The starting design is a 74-residue minibinder with three helices, modelled against bacterial translation initiation factor IF-1.

Target sequence: MVKEERIEFEGTVIEALPNAMFRVEIDNGHEVLAYVSGKMRTRFIRILTGDKVKLELSPYDLSKGRITYRLKK

Starting binder: GPPLSPEEEREVRRFKRDVNELLGIAARIAKRYGFDSPEFKRAMDRINATAKEANRDPSKLGRLKELIRELEAQ

Computed backbone of the complex, before any changes:
């Protein structure tokens, strides 16, 4: 399997942290420390507690992720 | 990267499904024992190591299911 495949999940932002980091609970209950993708930052997309998001987990550290999309909700 | 064959796409879906299950089990371990517990740290270490192996070598995808069974037995 090619390592370039990202593990994509949906989750809910449960806490905003310093330095544009967020604690996100994915739908299975797992908590991830996530940062916002550069694309979202250049578009000035604001992430708030309670927002539904898509994120990619690192295949090398499944406790870390990157928020790639803010879902409508 | 080059597009995945139908077989490779199936393998990726198997991988994601089983990793999702493992992370759910880890979340329950964290709820029961705490995020600072050796039980949680040990579970996450095993999940990360097994997922890394299976991501690099599809013949090791079955190890994810084995780990699910082992962690559920605890």

The binder's first two helices do most of the work. Along helix 1, Lys16 hydrogen bonds to the backbone of target Glu8, Asn20 hydrogen bonds to target Asn28, and Leu23 rests against target His30 and Leu62. From helix 2, Met44 meets that same pair, Asn48 hydrogen bonds to the backbone of target Leu62, and Lys52 leans on target Tyr60. All structures and binding outcomes here are computational estimates, and none has been measured. Each trial modifies the baseline, meaning the best design so far.

What does Lys16His+Leu23Thr do to the binder's first helix? Predicted binding is greatly reduced. The variant cannot be placed reliably on the target, so its contacts are unknown. Histidine may not reach the backbone of target Glu8 as lysine does, and threonine offers target His30 and Leu62 less nonpolar surface than leucine, but either substitution could be responsible.

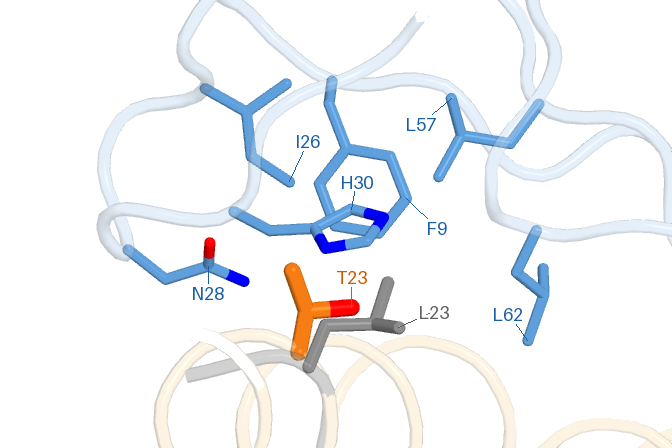
Leu23Thr is laid onto the baseline pose near target Phe9, His30 and Leu62, with the old side chain gray, the new one orange and target residues blue. The close-ups each come from a single predicted structure, whose polar contacts are dashed; the text goes by what most predictions agree on, which may be fewer bonds.

How does Lys16Arg+Leu23Gly fare at the same positions? It scores far below the baseline, again without a dependable pose. Arginine preserves a long, positive side chain, whereas glycine removes the one touching target His30 and Leu62 and tends to loosen a helix. Glycine is the likelier culprit, though the pair cannot prove it.

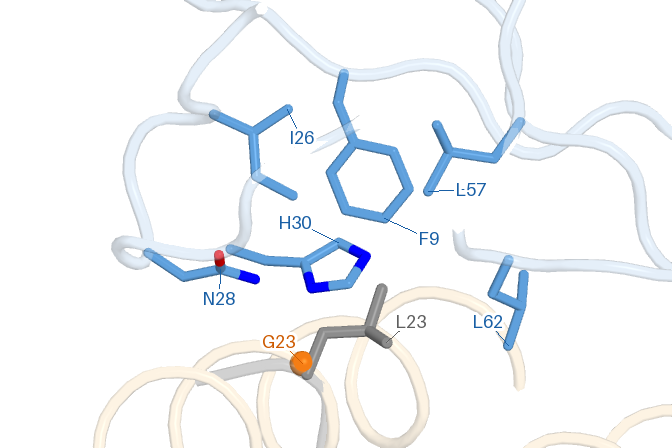
Leu23Gly is overlaid on the baseline pose beside target Phe9, His30 and Leu62.

What about Leu23Met alone? Predicted affinity falls steeply, and no trustworthy bound arrangement emerges. Methionine is hydrophobic too, but longer, unbranched and more flexible, which suggests that the patch at target His30 and Leu62 is selective about shape.

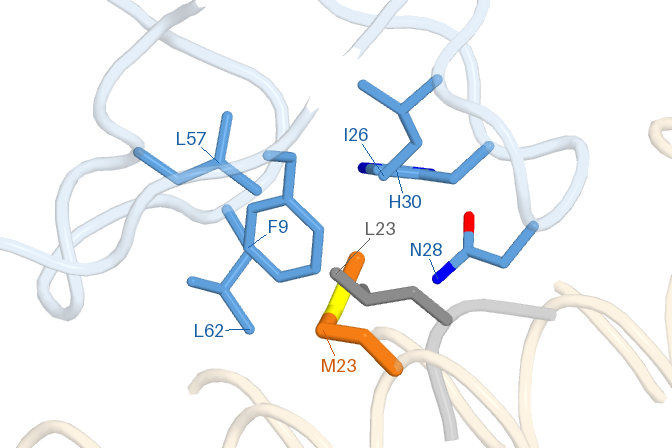
Leu23Met appears with target Phe9, His30 and Leu62.

On helix 2, what is the effect of Met44Asn? It is predicted to be harmful. The original methionine lies against target His30 and Leu62, and a shorter, polar asparagine probably covers them poorly, although the variant's placement is too uncertain to check.

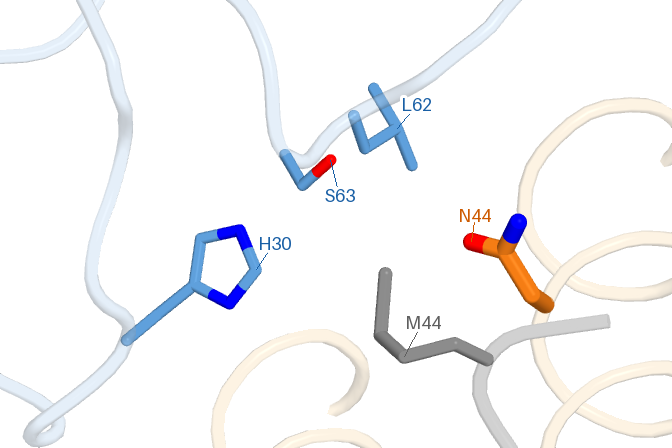
Met44Asn is shown near target His30, Leu62 and Ser63.

How does the binder respond to Leu23Gln? Predicted binding drops sharply, with no convincing pose. Glutamine puts a polar amide where leucine meets target His30 and Leu62, and burying that group without hydrogen-bond partners would be costly.

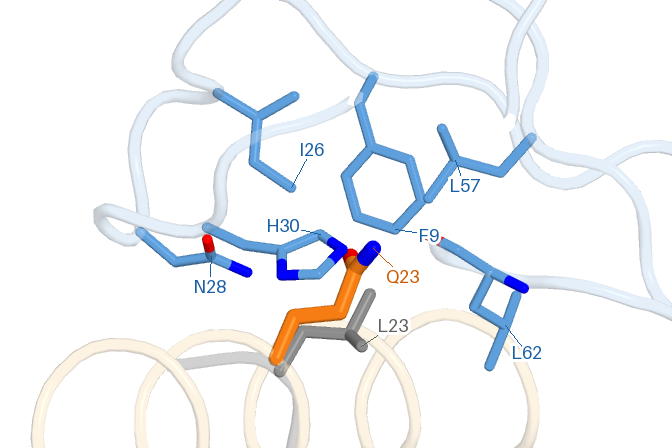
Leu23Gln is superimposed on the baseline pose by target Phe9, His30 and Leu62.

What happens with the shorter side chain of Asn20Ser? Predicted binding is essentially unchanged. Serine keeps the contact with target Phe9 and the hydrogen bonding to target Asn28, while giving up packing against the latter. Binder Phe15 and Asn55 also pick up target Val2. The retained hydrogen bonds may explain the tolerance, and the starting design remains the baseline.

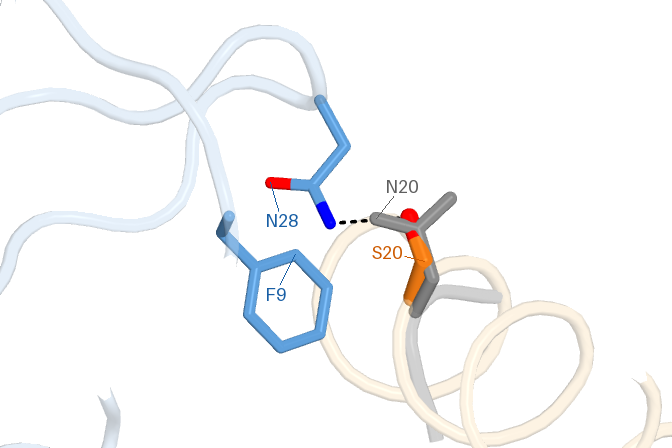
Asn20Ser is drawn with target Phe9 and Asn28.

Does exchanging one positive residue for another, in Lys52Arg, matter? Predicted affinity rises, and this variant becomes the baseline. Where lysine simply rests on target Tyr60, arginine hydrogen bonds to that residue's backbone. Its long reach and hydrogen-donating guanidinium group plausibly suit this target loop.

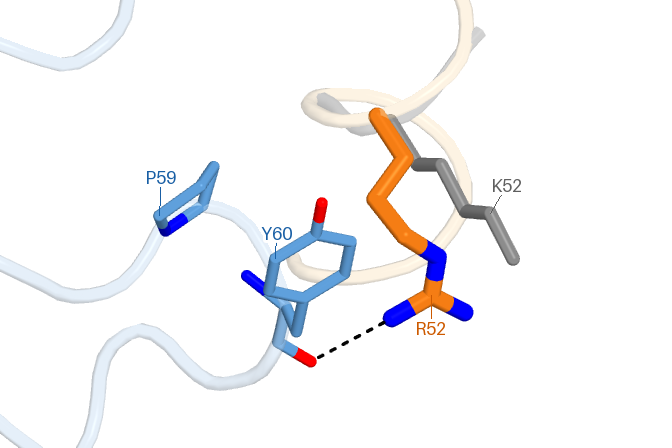
Lys52Arg is shown beside target Pro59 and Tyr60.

What comes of removing an aromatic ring with Phe15Ile? The substitution is predicted to be harmless, but brings no clear gain and is not kept. Both side chains touch target Ile7, so hydrophobic contact seems sufficient here, with or without a ring.

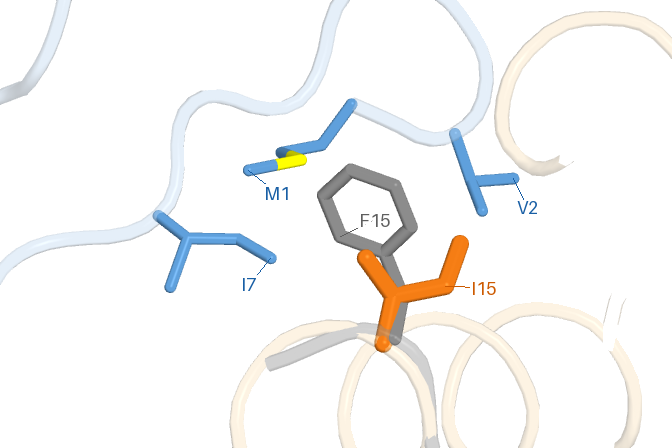
Phe15Ile appears near target Met1, Val2 and Ile7.

How does Val12Arg, early in helix 1, compare? It scores far above the baseline and is carried forward. In the baseline, valine only grazes target Val2, whereas arginine lies along target Glu5 and hydrogen bonds to the backbone of target Arg6. A long, positive side chain appears well matched to this glutamate-bearing stretch.

Other shifts may contribute. Binder Val19 gains contact with target Phe9, and binder Asn55 touches target Ile7 and hydrogen bonds to the backbone of target Glu5. Binder Arg52, meanwhile, loses its hydrogen bond to target Tyr60.

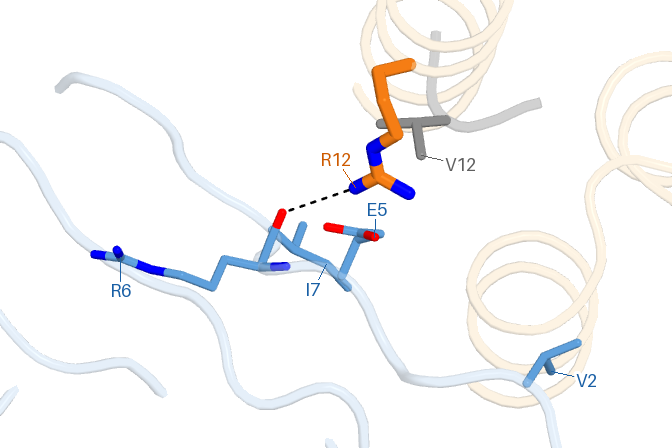
Val12Arg is drawn with target Val2, Glu5, Arg6 and Ile7.

What does Phe40Tyr+Arg52Leu do on helix 2? Predicted binding is improved, and both substitutions join the baseline. Binder Arg52 by now only leans on target Tyr60, while leucine nestles against target Glu4, Pro59 and Tyr60. Binder Phe40 has no consistent target contact, and tyrosine just brushes target His30. Leucine's broader packing is an appealing explanation, but neither substitution is tested alone.

Elsewhere, binder Arg12 trades its backbone hydrogen bond with target Arg6 for a salt bridge to target Glu5. Binder Phe35 gains target Glu31, binder Asn55 shifts from target Ile7 to Glu4, and binder Val19 leaves target Phe9.

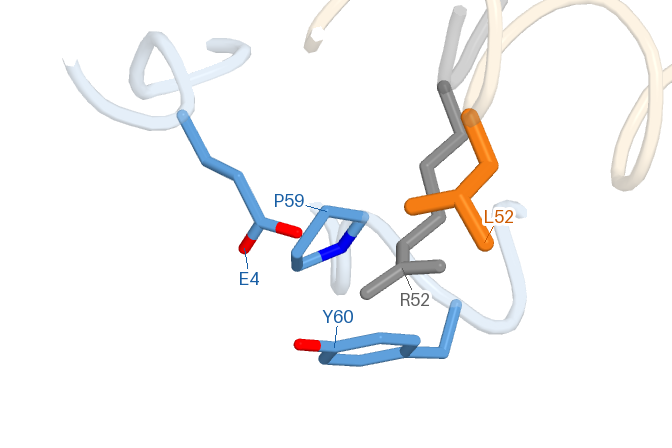
Arg52Leu is shown with target Glu4, Pro59 and Tyr60.

Where does Ala51Val+Glu66Ala land? It scores about level with the baseline and is not adopted. Valine turns alanine's glancing contact with target Leu62 into real packing, while position 66, on helix 3, has no lasting target contact either way. Binder Val19 regains target Phe9, and binder Arg56 hydrogen bonds to target Tyr60. These added contacts do not explain the flat result.

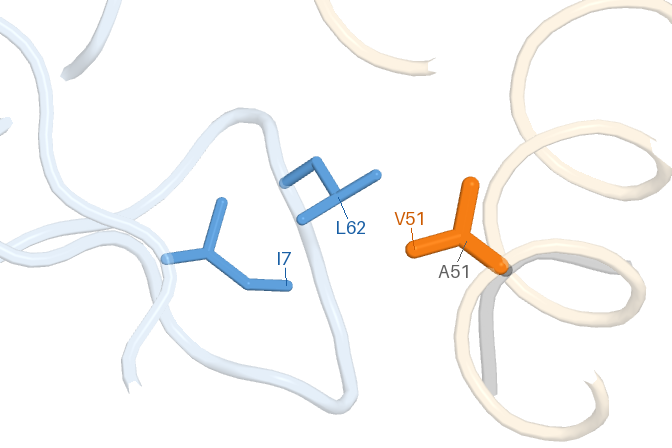
Ala51Val appears beside target Ile7 and Leu62.

What follows from Ala27Glu in helix 1? It is predicted to be very harmful. Glutamate still sits against target Gly29 and His30, as alanine does, but brings a negative charge close to target Glu31, making repulsion a likely cause. Binder Phe35 also loses target Glu31, binder Met44 loses target His30, and binder Arg12 gives up its salt bridge. Contacts regained with target Arg6, Ile7 and Phe9 apparently cannot compensate.

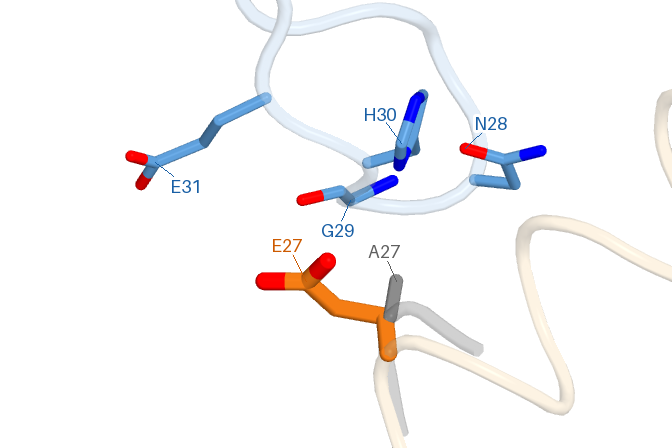
Ala27Glu is drawn against target Asn28, Gly29, His30 and Glu31.

How does a smaller branched side chain, in Leu23Val, perform? Predicted affinity falls. In the current baseline, leucine spans target Phe9, His30 and Leu62, but valine reaches only the latter two. Its shorter reach probably accounts for the loss, even though binder Val19 adds contacts with target Ile7 and Leu62.

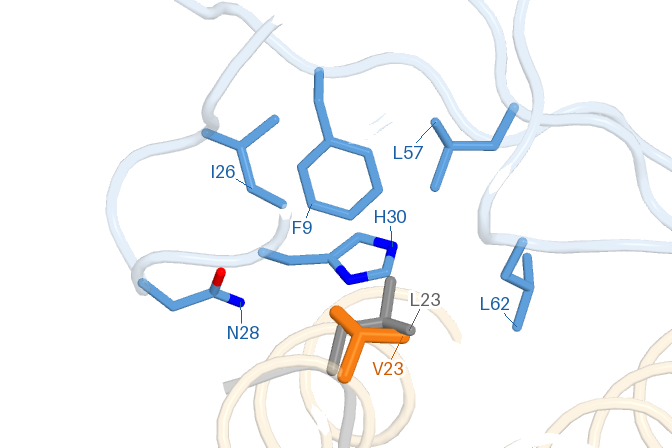
Leu23Val is shown among target Phe9, His30 and Leu62.

In the loop after helix 1, what does Phe35Asn change? Predicted binding stays about the same, and the baseline stands. Phenylalanine lies against target Glu31 while asparagine hardly reaches it, so this contact seems to contribute little.

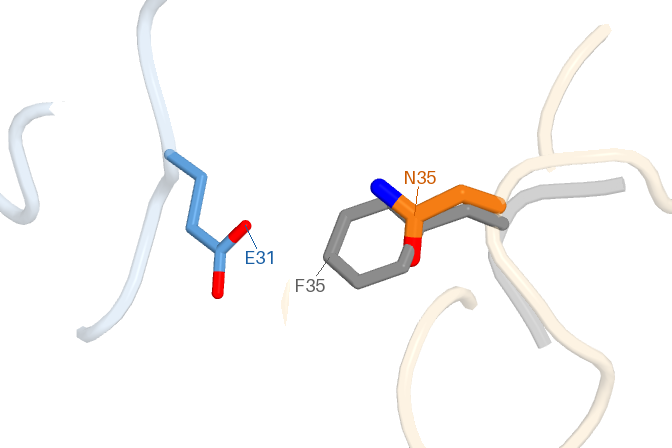
Phe35Asn appears next to target Glu31.

What is the result of the neighboring substitutions Ile47Met+Asn48Trp? The variant scores far below the baseline, and its position on the target is unresolved. Binder Ile47 only skims target Leu62, but binder Asn48 touches target Asp61 and hydrogen bonds to the Leu62 backbone. A bulky tryptophan could break that bond and crowd the loop, although methionine may share the blame.

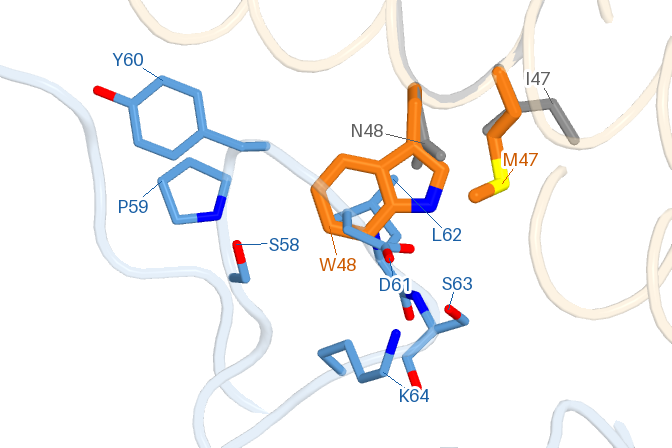
Ile47Met+Asn48Trp is laid onto the baseline pose alongside target Tyr60, Asp61, Leu62 and Ser63.

How does Asn20Gln+Leu23Ser turn out? Predicted binding is strongly reduced. Glutamine keeps contact with target Phe9 and a backbone hydrogen bond to target Asn28, but loses the side-chain bond and packing there. Serine hydrogen bonds to target Asn28 and touches His30, yet misses target Phe9 and Leu62. On helix 2, Asn48 gains a hydrogen bond to target Asp61, and Leu52 slips off target Pro59. Lost hydrophobic packing would fit the other results at position 23, though the two effects cannot be separated.

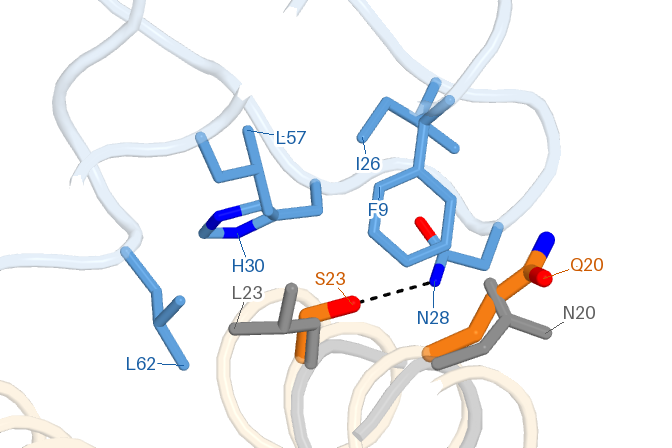
Asn20Gln+Leu23Ser is drawn with target Phe9, Asn28, His30 and Leu62.

The best design of the series carries Val12Arg+Phe40Tyr+Lys52Leu relative to the start. It scores far above the starting design, and its interface is predicted with confidence.

Final binder: GPPLSPEEERERRRFKRDVNELLGIAARIAKRYGFDSPEYKRAMDRINATALEANRDPSKLGRLKELIRELEAQ

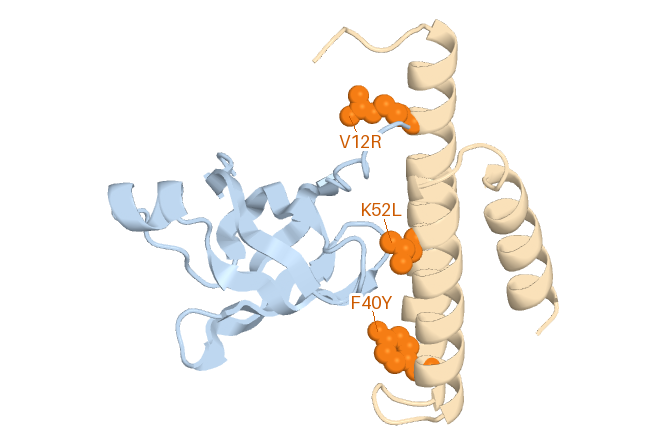
The whole final complex shows the target in pale blue and the binder in pale orange, with Val12Arg, Phe40Tyr and Lys52Leu as orange spheres.

The predictions favor a binder with a closely fitted hydrophobic center over target Phe9, His30 and Leu62. Leucine at binder position 23 beats every alternative tried, and methionine at 44 does better than asparagine. Around that center, they favor compact hydrogen-bonding groups: asparagine or serine at 20 for target Asn28, and probably asparagine at 48 for the backbone of target Leu62. Binder Lys16 also bonds to the target backbone, though like Asn48 it is never varied alone.

Toward one end of the interface, the predictions strongly favor arginine at binder position 12, facing target Glu5. At 52, near target Tyr60, arginine improves on lysine, and leucine paired with tyrosine at 40 does better still. Binder positions 15 and 35 look more forgiving. The things to avoid are a smaller, polar or differently shaped residue at 23, a negative charge at 27 beside target Glu31, and probably extra bulk at 48.